# Reshaping a nanobody against a polysaccharide biosynthesis protein

The surface our binder covers is a meeting of strands, helices and loops on a polysaccharide biosynthesis protein from Thermoplasmata. The binder is a nanobody, with binding loops CDR1, CDR2 and CDR3. Every structure and outcome here is predicted, not measured.

Target: MKVALLCSWGGHMQQMFELRDAWGKHDYEIITYESERIKGMDEPLIRIFPPWISRLKFLWSLGKAVVKLTFDRPDVLISTGMGMTDIFLFPYCKKILRTYTIYIESAADVCKISGTGAFVRRFSDRFLVKWEELAEEIGAEYKGGVF

Starting design: EVQLVESGGGLVQPGGSLRLSCAASGRGERFFAMAWFRQAPGQEREFVAGIIDIRDRTLYADSVRGRFTNSRDNSKNTLYLQMNSLRAEDTAVYYCAAARGFSISSLENPAEYKYWGQGTLVTVSS

Here is the predicted structure of the unmutated complex.
């Protein structure tokens, strides 16, 4: 399967790598924000310019990502959180590309969903708020948050 | 708790038709993949037909291609197997299987499915 992984750098990316056993055996690519923190990564990357720095550069890089995803369609889209990029890519991937979409609400440990999570939920085939629910979703046993 | 319940098995003449159903109960959530497997006495469990929630892709075993049709209802919680032109070698216990996540690498591998039904017997005999 072809898997697209949406995560901003830092904690959201760390959460994505904790799930490596679920997606790492597939043909995957990571969509993340351009940053010095991602330099030296060996994983295949699609880089989006952060919208809080320049909205024009964000829309340009997002447009290029949309074109790439259209010609190399993912079977599954997983996000642990990428904010504005989630808001654009979830509707597009689910409605146009018919990709299976999974959103993982990383703030669920505090019993509240994010504003991004509330919006993308309607475009998510699975909306996960607990690690145990994620383990069941991917067909693996829960083993201390690695799935 | 997710439970799968098969129905529609029975005795049928060669060349006849039968329709199996598999109803999923519990939370009512969609499955990423659902499949039919069968096991004849003294044989290993074999793949029959599978469906995946990626653009409604389906896969059939070569032995049943063109005779069996696998489908799901609009809720994607009920799996159907329309079996036409039945043969004696189709005699087996038919099992419904489901996987919730995308971790499945092959629809044909029974180890990839977490949820299983109890089975329904199909007998093709004169």
């Amino acid at each position: 399967m072809k898997v697209a992984l949406l995560c901003s750098w830092g904690g959201h990316m760390q959460q994505m790598f904790e799930l490596r056993d679920a997606w790492g055996k597939h043909d995957y690519e990571i969509i993340t924000y351009e940053s010095e923190r991602i330099k030296g990564m060996d994983e295949p990357l699609i880089r989006i310019f952060p919208p809080w720095i320049s909205r024009l550069k964000f829309l340009w890089s997002l447009g290029k990502a949309v074109v790439k995803l259209t010609f190399d369609r993912p079977d599954v889209l997983i996000s642990t959180g990428m904010g504005m990029t989630d808001i654009f890519l979830f509707p597009y991937c689910k409605k146009i590309l018919r990709t299976y979409t999974i959103y993982i609400e990383s703030a669920a440990d505090v019993c509240k969903i994010s504003g991004t999570g509330a919006f993308v939920r309607r475009f998510s085939d699975r909306f996960l708020v607990k690690w145990e629910e994620l383990a069941e979703e991917i067909g693996a046993e829960y083993k201390g948050g690695v799935f | 708790e997710v439970q799968l319940v098969e129905s529609g098995g029975g005795l049928v003449q060669p060349g006849g038709s039968l329709r199996l159903s598999c109803a999923a109960s519990g939370r009512g959530e969609r499955f990423f993949a659902m499949a039919w497997f069968r096991q004849a006495p003294g044989q290993e469990r074999e793949f029959v037909a599978g469906i995946i929630d990626i653009r409604d892709r389906t896969l059939y075993a070569d032995s049943v291609r063109g005779r069996f049709t696998n489908s799901r209802d609009n809720s994607k919680n009920t799996l159907y197997l329309q079996m036409n032109s039945l043969r004696a070698e189709d005699t087996a216990v038919y099992y419904c299987a489901a996987a919730r996540g995308f971790s499945i690498s092959s629809l044909e591998n029974p180890a990839e499915y977490k949820y299983w039904g109890q089975g329904t017997l199909v007998t093709v005999s004169s």

Numbering runs sequentially along each chain, not by antibody convention. Each round changes the working design, the best binder so far.

## Round 1: Glu29→His + Gly101→Tyr + Phe102→Met

Problem: The starting design has no reliable placement on the target. Is predicted binding tighter or looser after these CDR1 and CDR3 changes?

Solution: Looser, so they are dropped. The placement remains uncertain, leaving no contacts to explain why.

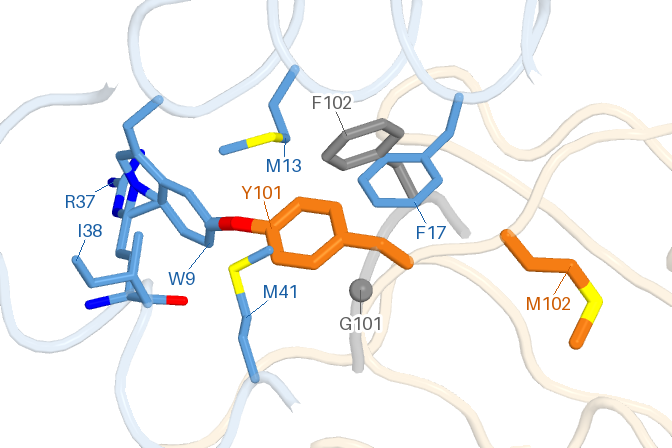
Phe102→Met + Gly101→Tyr near target Trp9, Phe17 and Arg37, with the old binder overlaid on the new pose (old side chains gray, new orange, target blue). Dashes in these pictures mark polar contacts in a single prediction; a bond that most other predictions lack is treated as absent in the text.

## Round 2: Arg30→Asn + Asp53→Ala + Gly101→Ser

Problem: One residue changes in each CDR, again with no trustworthy contacts beforehand. Does this hurt predicted binding?

Solution: No, it helps, and this becomes the working design. Binder Asn30 hydrogen-bonds to target Asp125 and, through its backbone, target Tyr100. Binder Ala53 rests against that tyrosine, while Ser101 grazes target Phe147. Neutral side chains may fit better here, though no single change can be credited.

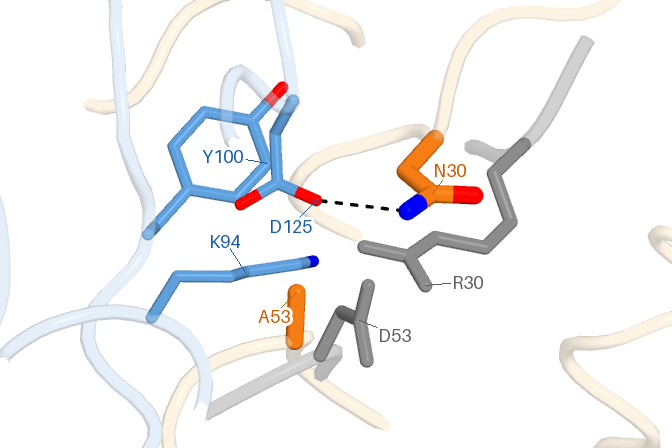
Arg30→Asn + Asp53→Ala beside target Lys94, Tyr100 and Asp125.

## Round 3: Arg100→Tyr + Ser103→Asn

Problem: In CDR3, Arg100 lies against target Arg126 and hydrogen-bonds to it through the backbone. Binder Ser103 brushes target Ala22 and Lys25. Is modelled binding impaired by replacing both?

Solution: Not at all; it's enhanced, and both changes stay. The tyrosine preserves the Arg126 contacts, perhaps with less charge repulsion. Binder Asn103 hydrogen-bonds to target His26 and the Ala22 backbone, and binder Ser101 to the backbone of target Phe147.

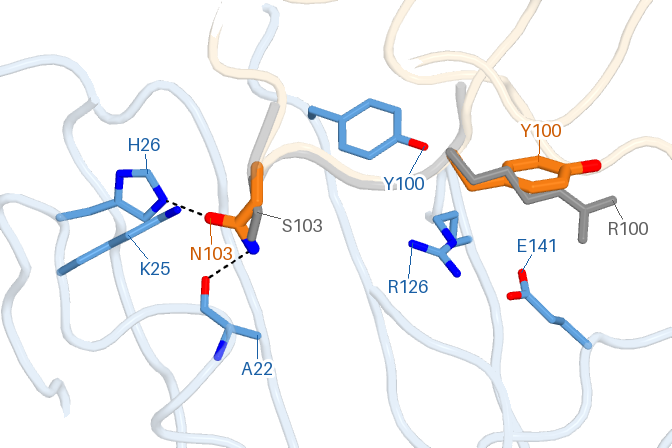
Arg100→Tyr + Ser103→Asn with target Ala22, His26 and Arg126.

## Round 4: Asn30→Glu + Phe31→Leu + Ala53→Gly

Problem: All three binder residues touch target Tyr100, Phe31 only lightly, and Asn30 also bonds to target Asp125. Could these changes boost predicted affinity?

Solution: No, they likely reduce it sharply. No dependable placement remains. Disrupted hydrogen bonding or the missing alanine methyl could contribute.

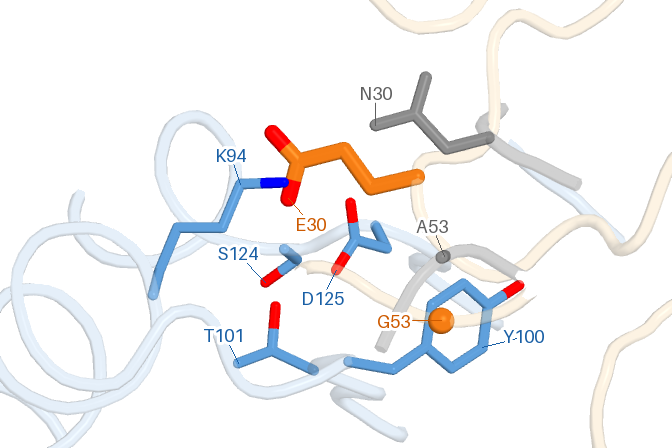
Asn30→Glu + Ala53→Gly overlaid on the earlier pose, near target Tyr100 and Asp125.

## Round 5: Asn30→Leu + Asn103→Asp

Problem: These binder asparagines hydrogen-bond to target Asp125 and His26, respectively, among other partners. Tighter or looser after replacing them?

Solution: Much looser in the prediction, with no convincing placement. Neither new side chain can donate hydrogen bonds as an amide does, which may be the cost.

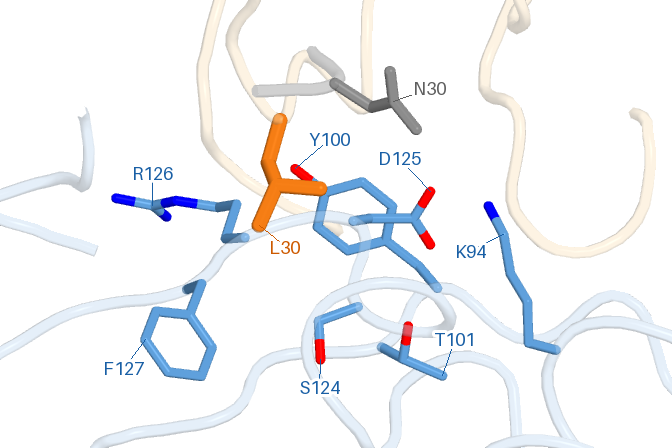
Asn30→Leu overlaid on the earlier pose, near target Tyr100, Asp125 and Arg126.

## Round 6: Asn30→Asp + Tyr100→Met + Ser101→Thr

Problem: These binder residues contact target Asp125, Arg126 and Phe147, respectively. Does changing them hurt predicted binding?

Solution: Yes, badly, and the placement becomes uncertain. The new aspartate may repel target Asp125, but the other changes could matter too.

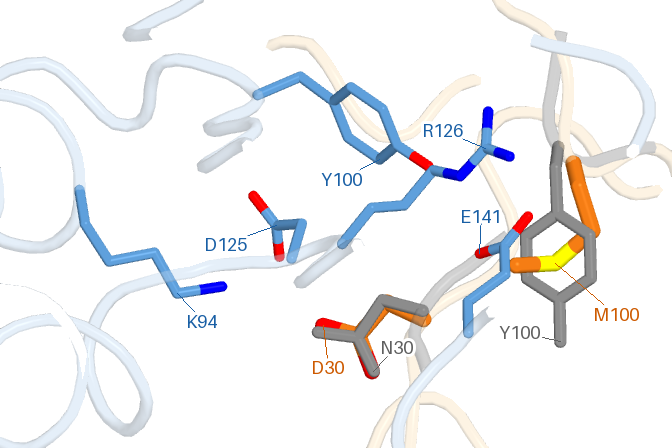
Asn30→Asp + Tyr100→Met with target Tyr100, Asp125 and Arg126.

## Round 7: Ile54→Pro

Problem: In CDR2, Ile54 leans on target Asp75. Is modelled binding impaired by proline?

Solution: No, it's greatly enhanced, and Pro54 joins the working design. It sits against both target Asp75 and Tyr100. Binder Arg55 gains a backbone-to-backbone hydrogen bond with target Arg98, and binder Glu29 a salt bridge with target Arg126, although binder Ser101 loses its bond. Proline's ring probably holds the loop in a suitable shape.

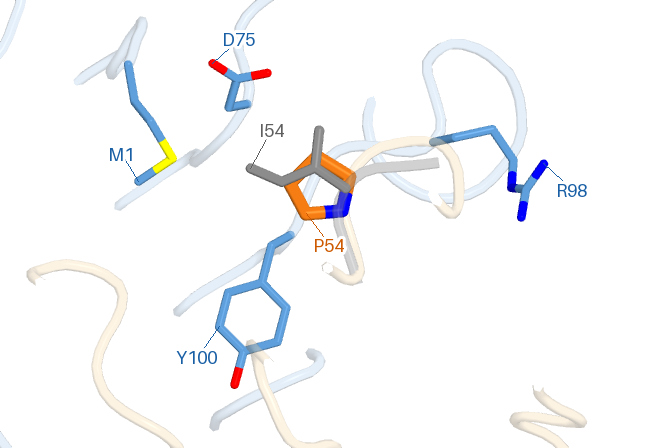
Ile54→Pro with target Asp75, Arg98 and Tyr100.

## Round 8: Glu29→Asp + Phe31→Pro + Ala99→Thr

Problem: In CDR1, Glu29 pairs with target Arg126 and Phe31 skims target Tyr100. CDR3's Ala99 has no lasting contact. Could these changes boost predicted affinity?

Solution: No, it likely stays level, so the working design stands. The shorter aspartate touches Arg126 without the salt bridge, and proline still skims the target tyrosine. A backbone hydrogen bond from binder Tyr100 to target Arg126 may compensate.

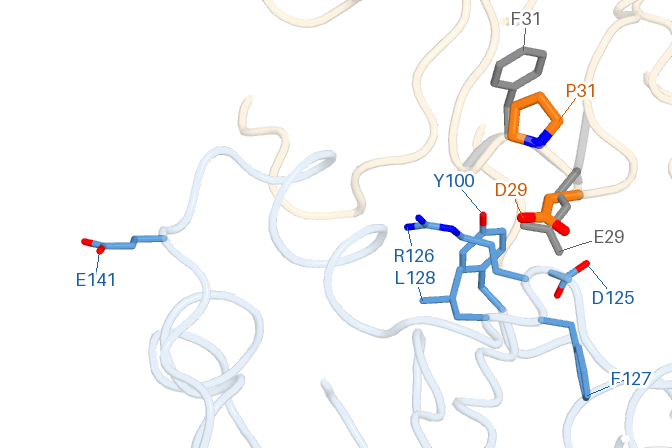
Glu29→Asp + Phe31→Pro with target Tyr100, Arg126 and Phe127.

## Round 9: Arg55→Lys

Problem: CDR2's Arg55 forms a salt bridge with target Asp75 and hydrogen-bonds to the target backbone at Pro74, Leu97 and Arg98. Tighter or looser with lysine?

Solution: Far looser, as modelled. Lysine is left merely near the like-charged target Arg73, and binder Asp56 and Arg57 lose their salt bridges. Charge alone apparently cannot replace arginine's fan of hydrogen-bond donors.

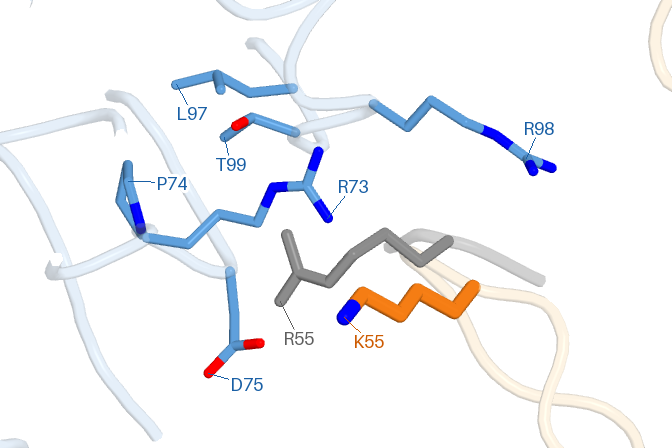
Arg55→Lys with target Arg73, Pro74, Asp75 and Leu97.

## Round 10: Gly28→Thr + Glu29→Asp + Ala99→Thr

Problem: Of these binder residues, only Glu29 steadily engages the target, at Arg126 and Phe127. Do the changes hurt predicted binding?

Solution: No, it is essentially unchanged, and they are not kept. Aspartate retains the salt bridge and neither threonine makes lasting contact, which may explain the tie.

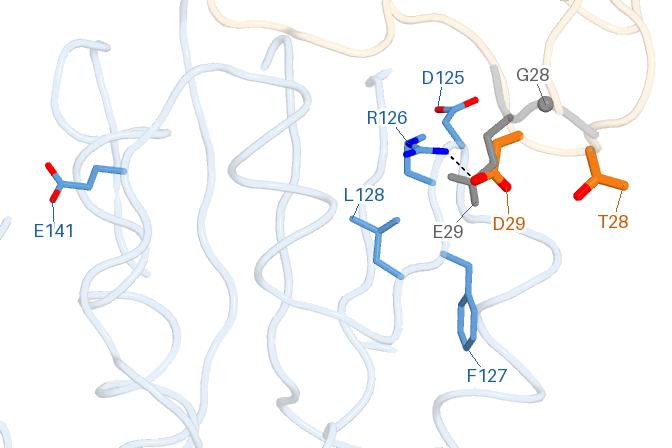
Glu29→Asp + Gly28→Thr with target Arg126, Phe127 and Glu141.

## Round 11: Asp56→Tyr

Problem: CDR2's Asp56 forms a salt bridge with target Arg98. Is modelled binding impaired by tyrosine?

Solution: Yes, impaired. The neutral ring only grazes that arginine, probably a poor trade for a charge pair.

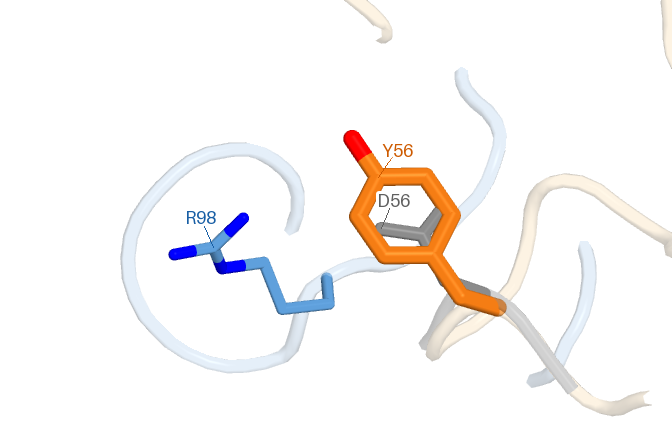
Asp56→Tyr beside target Arg98.

## Round 12: Arg55→Trp + Phe102→Ile

Problem: Binder Arg55 holds its network around target Asp75. CDR3's Phe102 nestles among target Met1, Ala22, His26, Val76, Ile78, Ile102 and Phe147. Could replacing both boost predicted affinity?

Solution: No, it likely falls steeply, and no reliable placement survives. Tryptophan cannot form the salt bridge, and isoleucine may underfill the pocket.

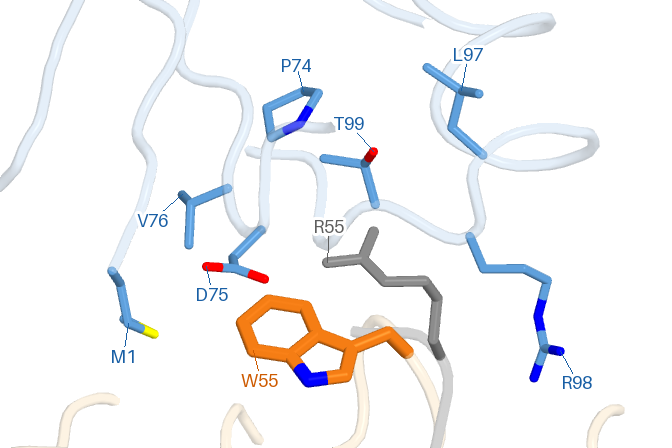
Arg55→Trp overlaid on the earlier pose, near target Pro74, Asp75 and Leu97.

## Round 13: Arg55→Asn

Problem: Binder Arg55 reaches target Asp75 and the nearby backbone. Tighter or looser with an amide here?

Solution: Much looser, by prediction. Asparagine just brushes target Arg73, and both neighbouring salt bridges vanish again. The site seems to need arginine's reach, charge and donors together.

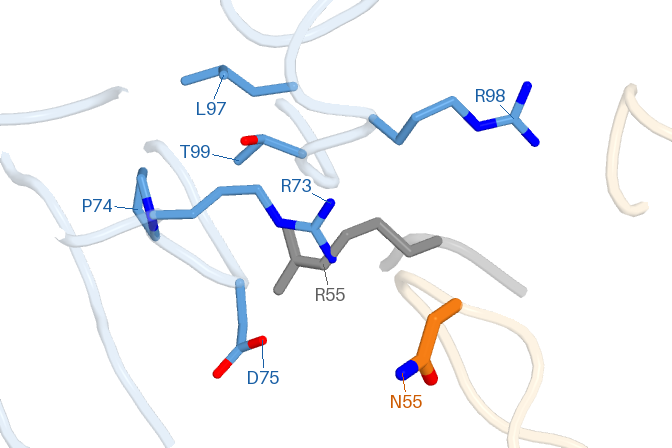
Arg55→Asn with target Arg73, Asp75 and Arg98.

## Round 14: Glu29→Asp + Asn109→Asp

Problem: Binder Glu29 bonds to target Arg126 and the Phe127 backbone, while CDR3's Asn109 has no regular target partner. Do two aspartates hurt predicted binding?

Solution: No, it is about the same, and the working design stands. Binder Asp29 keeps both bonds and Asp109 stays unengaged, so little seems disturbed.

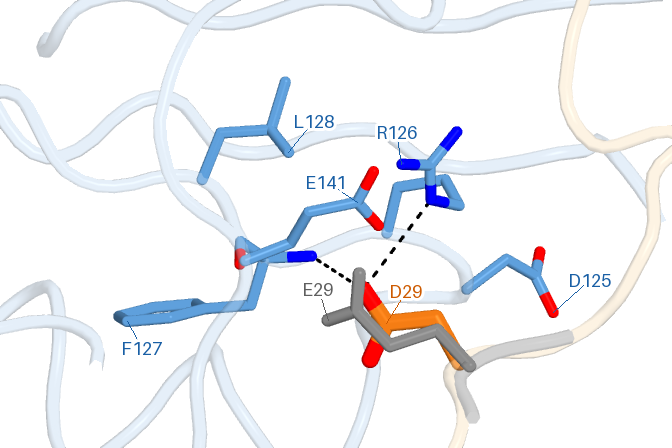
Glu29→Asp with target Asp125, Arg126 and Phe127.

## Round 15: Pro54→Arg

Problem: Binder Pro54 rests against target Asp75 and Tyr100. Is modelled binding impaired by arginine?

Solution: Yes, severely, leaving no trustworthy placement. The loop may lose its shape, and a bulky positive group may sit poorly near target Arg73 and Arg98.

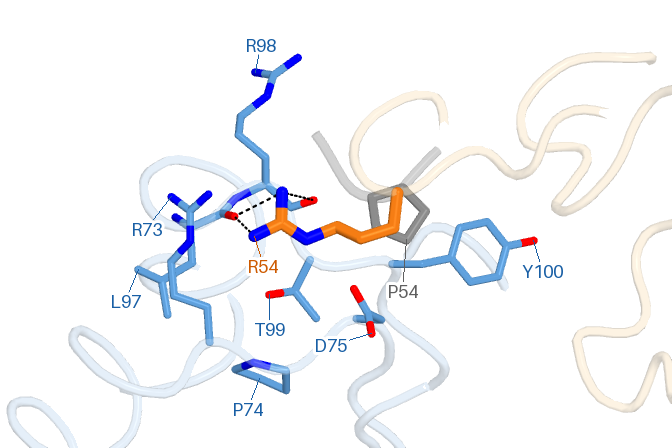
Pro54→Arg with target Arg73, Asp75, Arg98 and Tyr100.

## Round 16: Tyr100→His + Phe102→Pro

Problem: Binder Tyr100 lies against target Arg126, and binder Phe102 fills its largely hydrophobic pocket. Could these changes boost predicted affinity?

Solution: No, they likely reduce it greatly. Histidine still contacts Arg126, but proline reaches only target Met1, and binder Glu29 loses its bonds. The vacated pocket is a plausible cause, though this pair cannot isolate it.

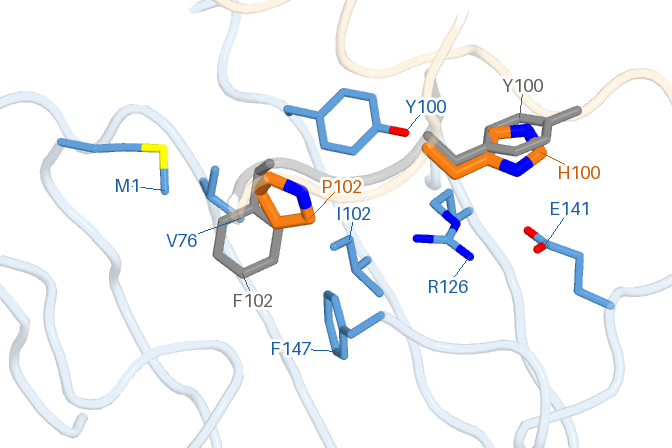
Phe102→Pro + Tyr100→His with target Met1, Val76 and Arg126.

## Round 17: Phe102→Ser

Problem: Binder Phe102 presses into the pocket lined by target Val76, Ile78 and Ile102. Tighter or looser with serine?

Solution: Far looser in the model. Serine makes only glancing contacts, and binder Arg55 loses hydrogen bonds. A small polar group apparently cannot replace the ring as an anchor.

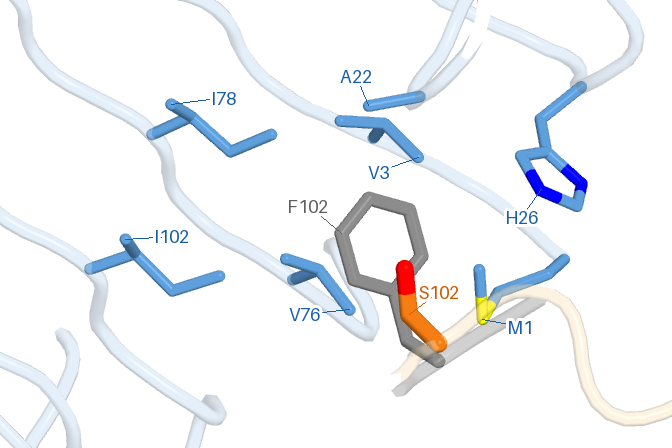
Phe102→Ser with target Met1, Ala22, His26, Val76 and Ile78.

## What this target wants

The best design comes from round 7 and is predicted to bind far better than the start. It carries Arg30→Asn + Asp53→Ala + Ile54→Pro + Arg100→Tyr + Gly101→Ser + Ser103→Asn.

Final design: EVQLVESGGGLVQPGGSLRLSCAASGRGENFFAMAWFRQAPGQEREFVAGIIAPRDRTLYADSVRGRFTNSRDNSKNTLYLQMNSLRAEDTAVYYCAAAYSFNISSLENPAEYKYWGQGTLVTVSS

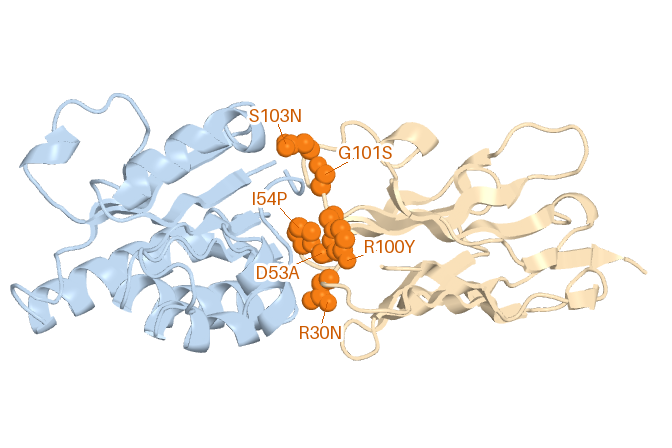
The final complex, with the target pale blue, the binder pale orange and side chains that differ from the start as orange spheres.

The predictions most clearly favor four binder residues, each tested alone: rigid Pro54 against target Tyr100, Arg55 reaching target Asp75 and nearby backbone, acidic Asp56 facing target Arg98, and aromatic Phe102 in the hydrophobic pocket.

Combined changes also suggest hydrogen-bonding amides at binder positions 30 and 103, alanine at 53 and tyrosine at 100. Position 29 appears to accept either acid opposite target Arg126.

The predictions argue against shrinking the pocket-filling ring, giving up the proline or the asparagines, breaking CDR2's charge pairs, or treating lysine as a substitute for binder Arg55.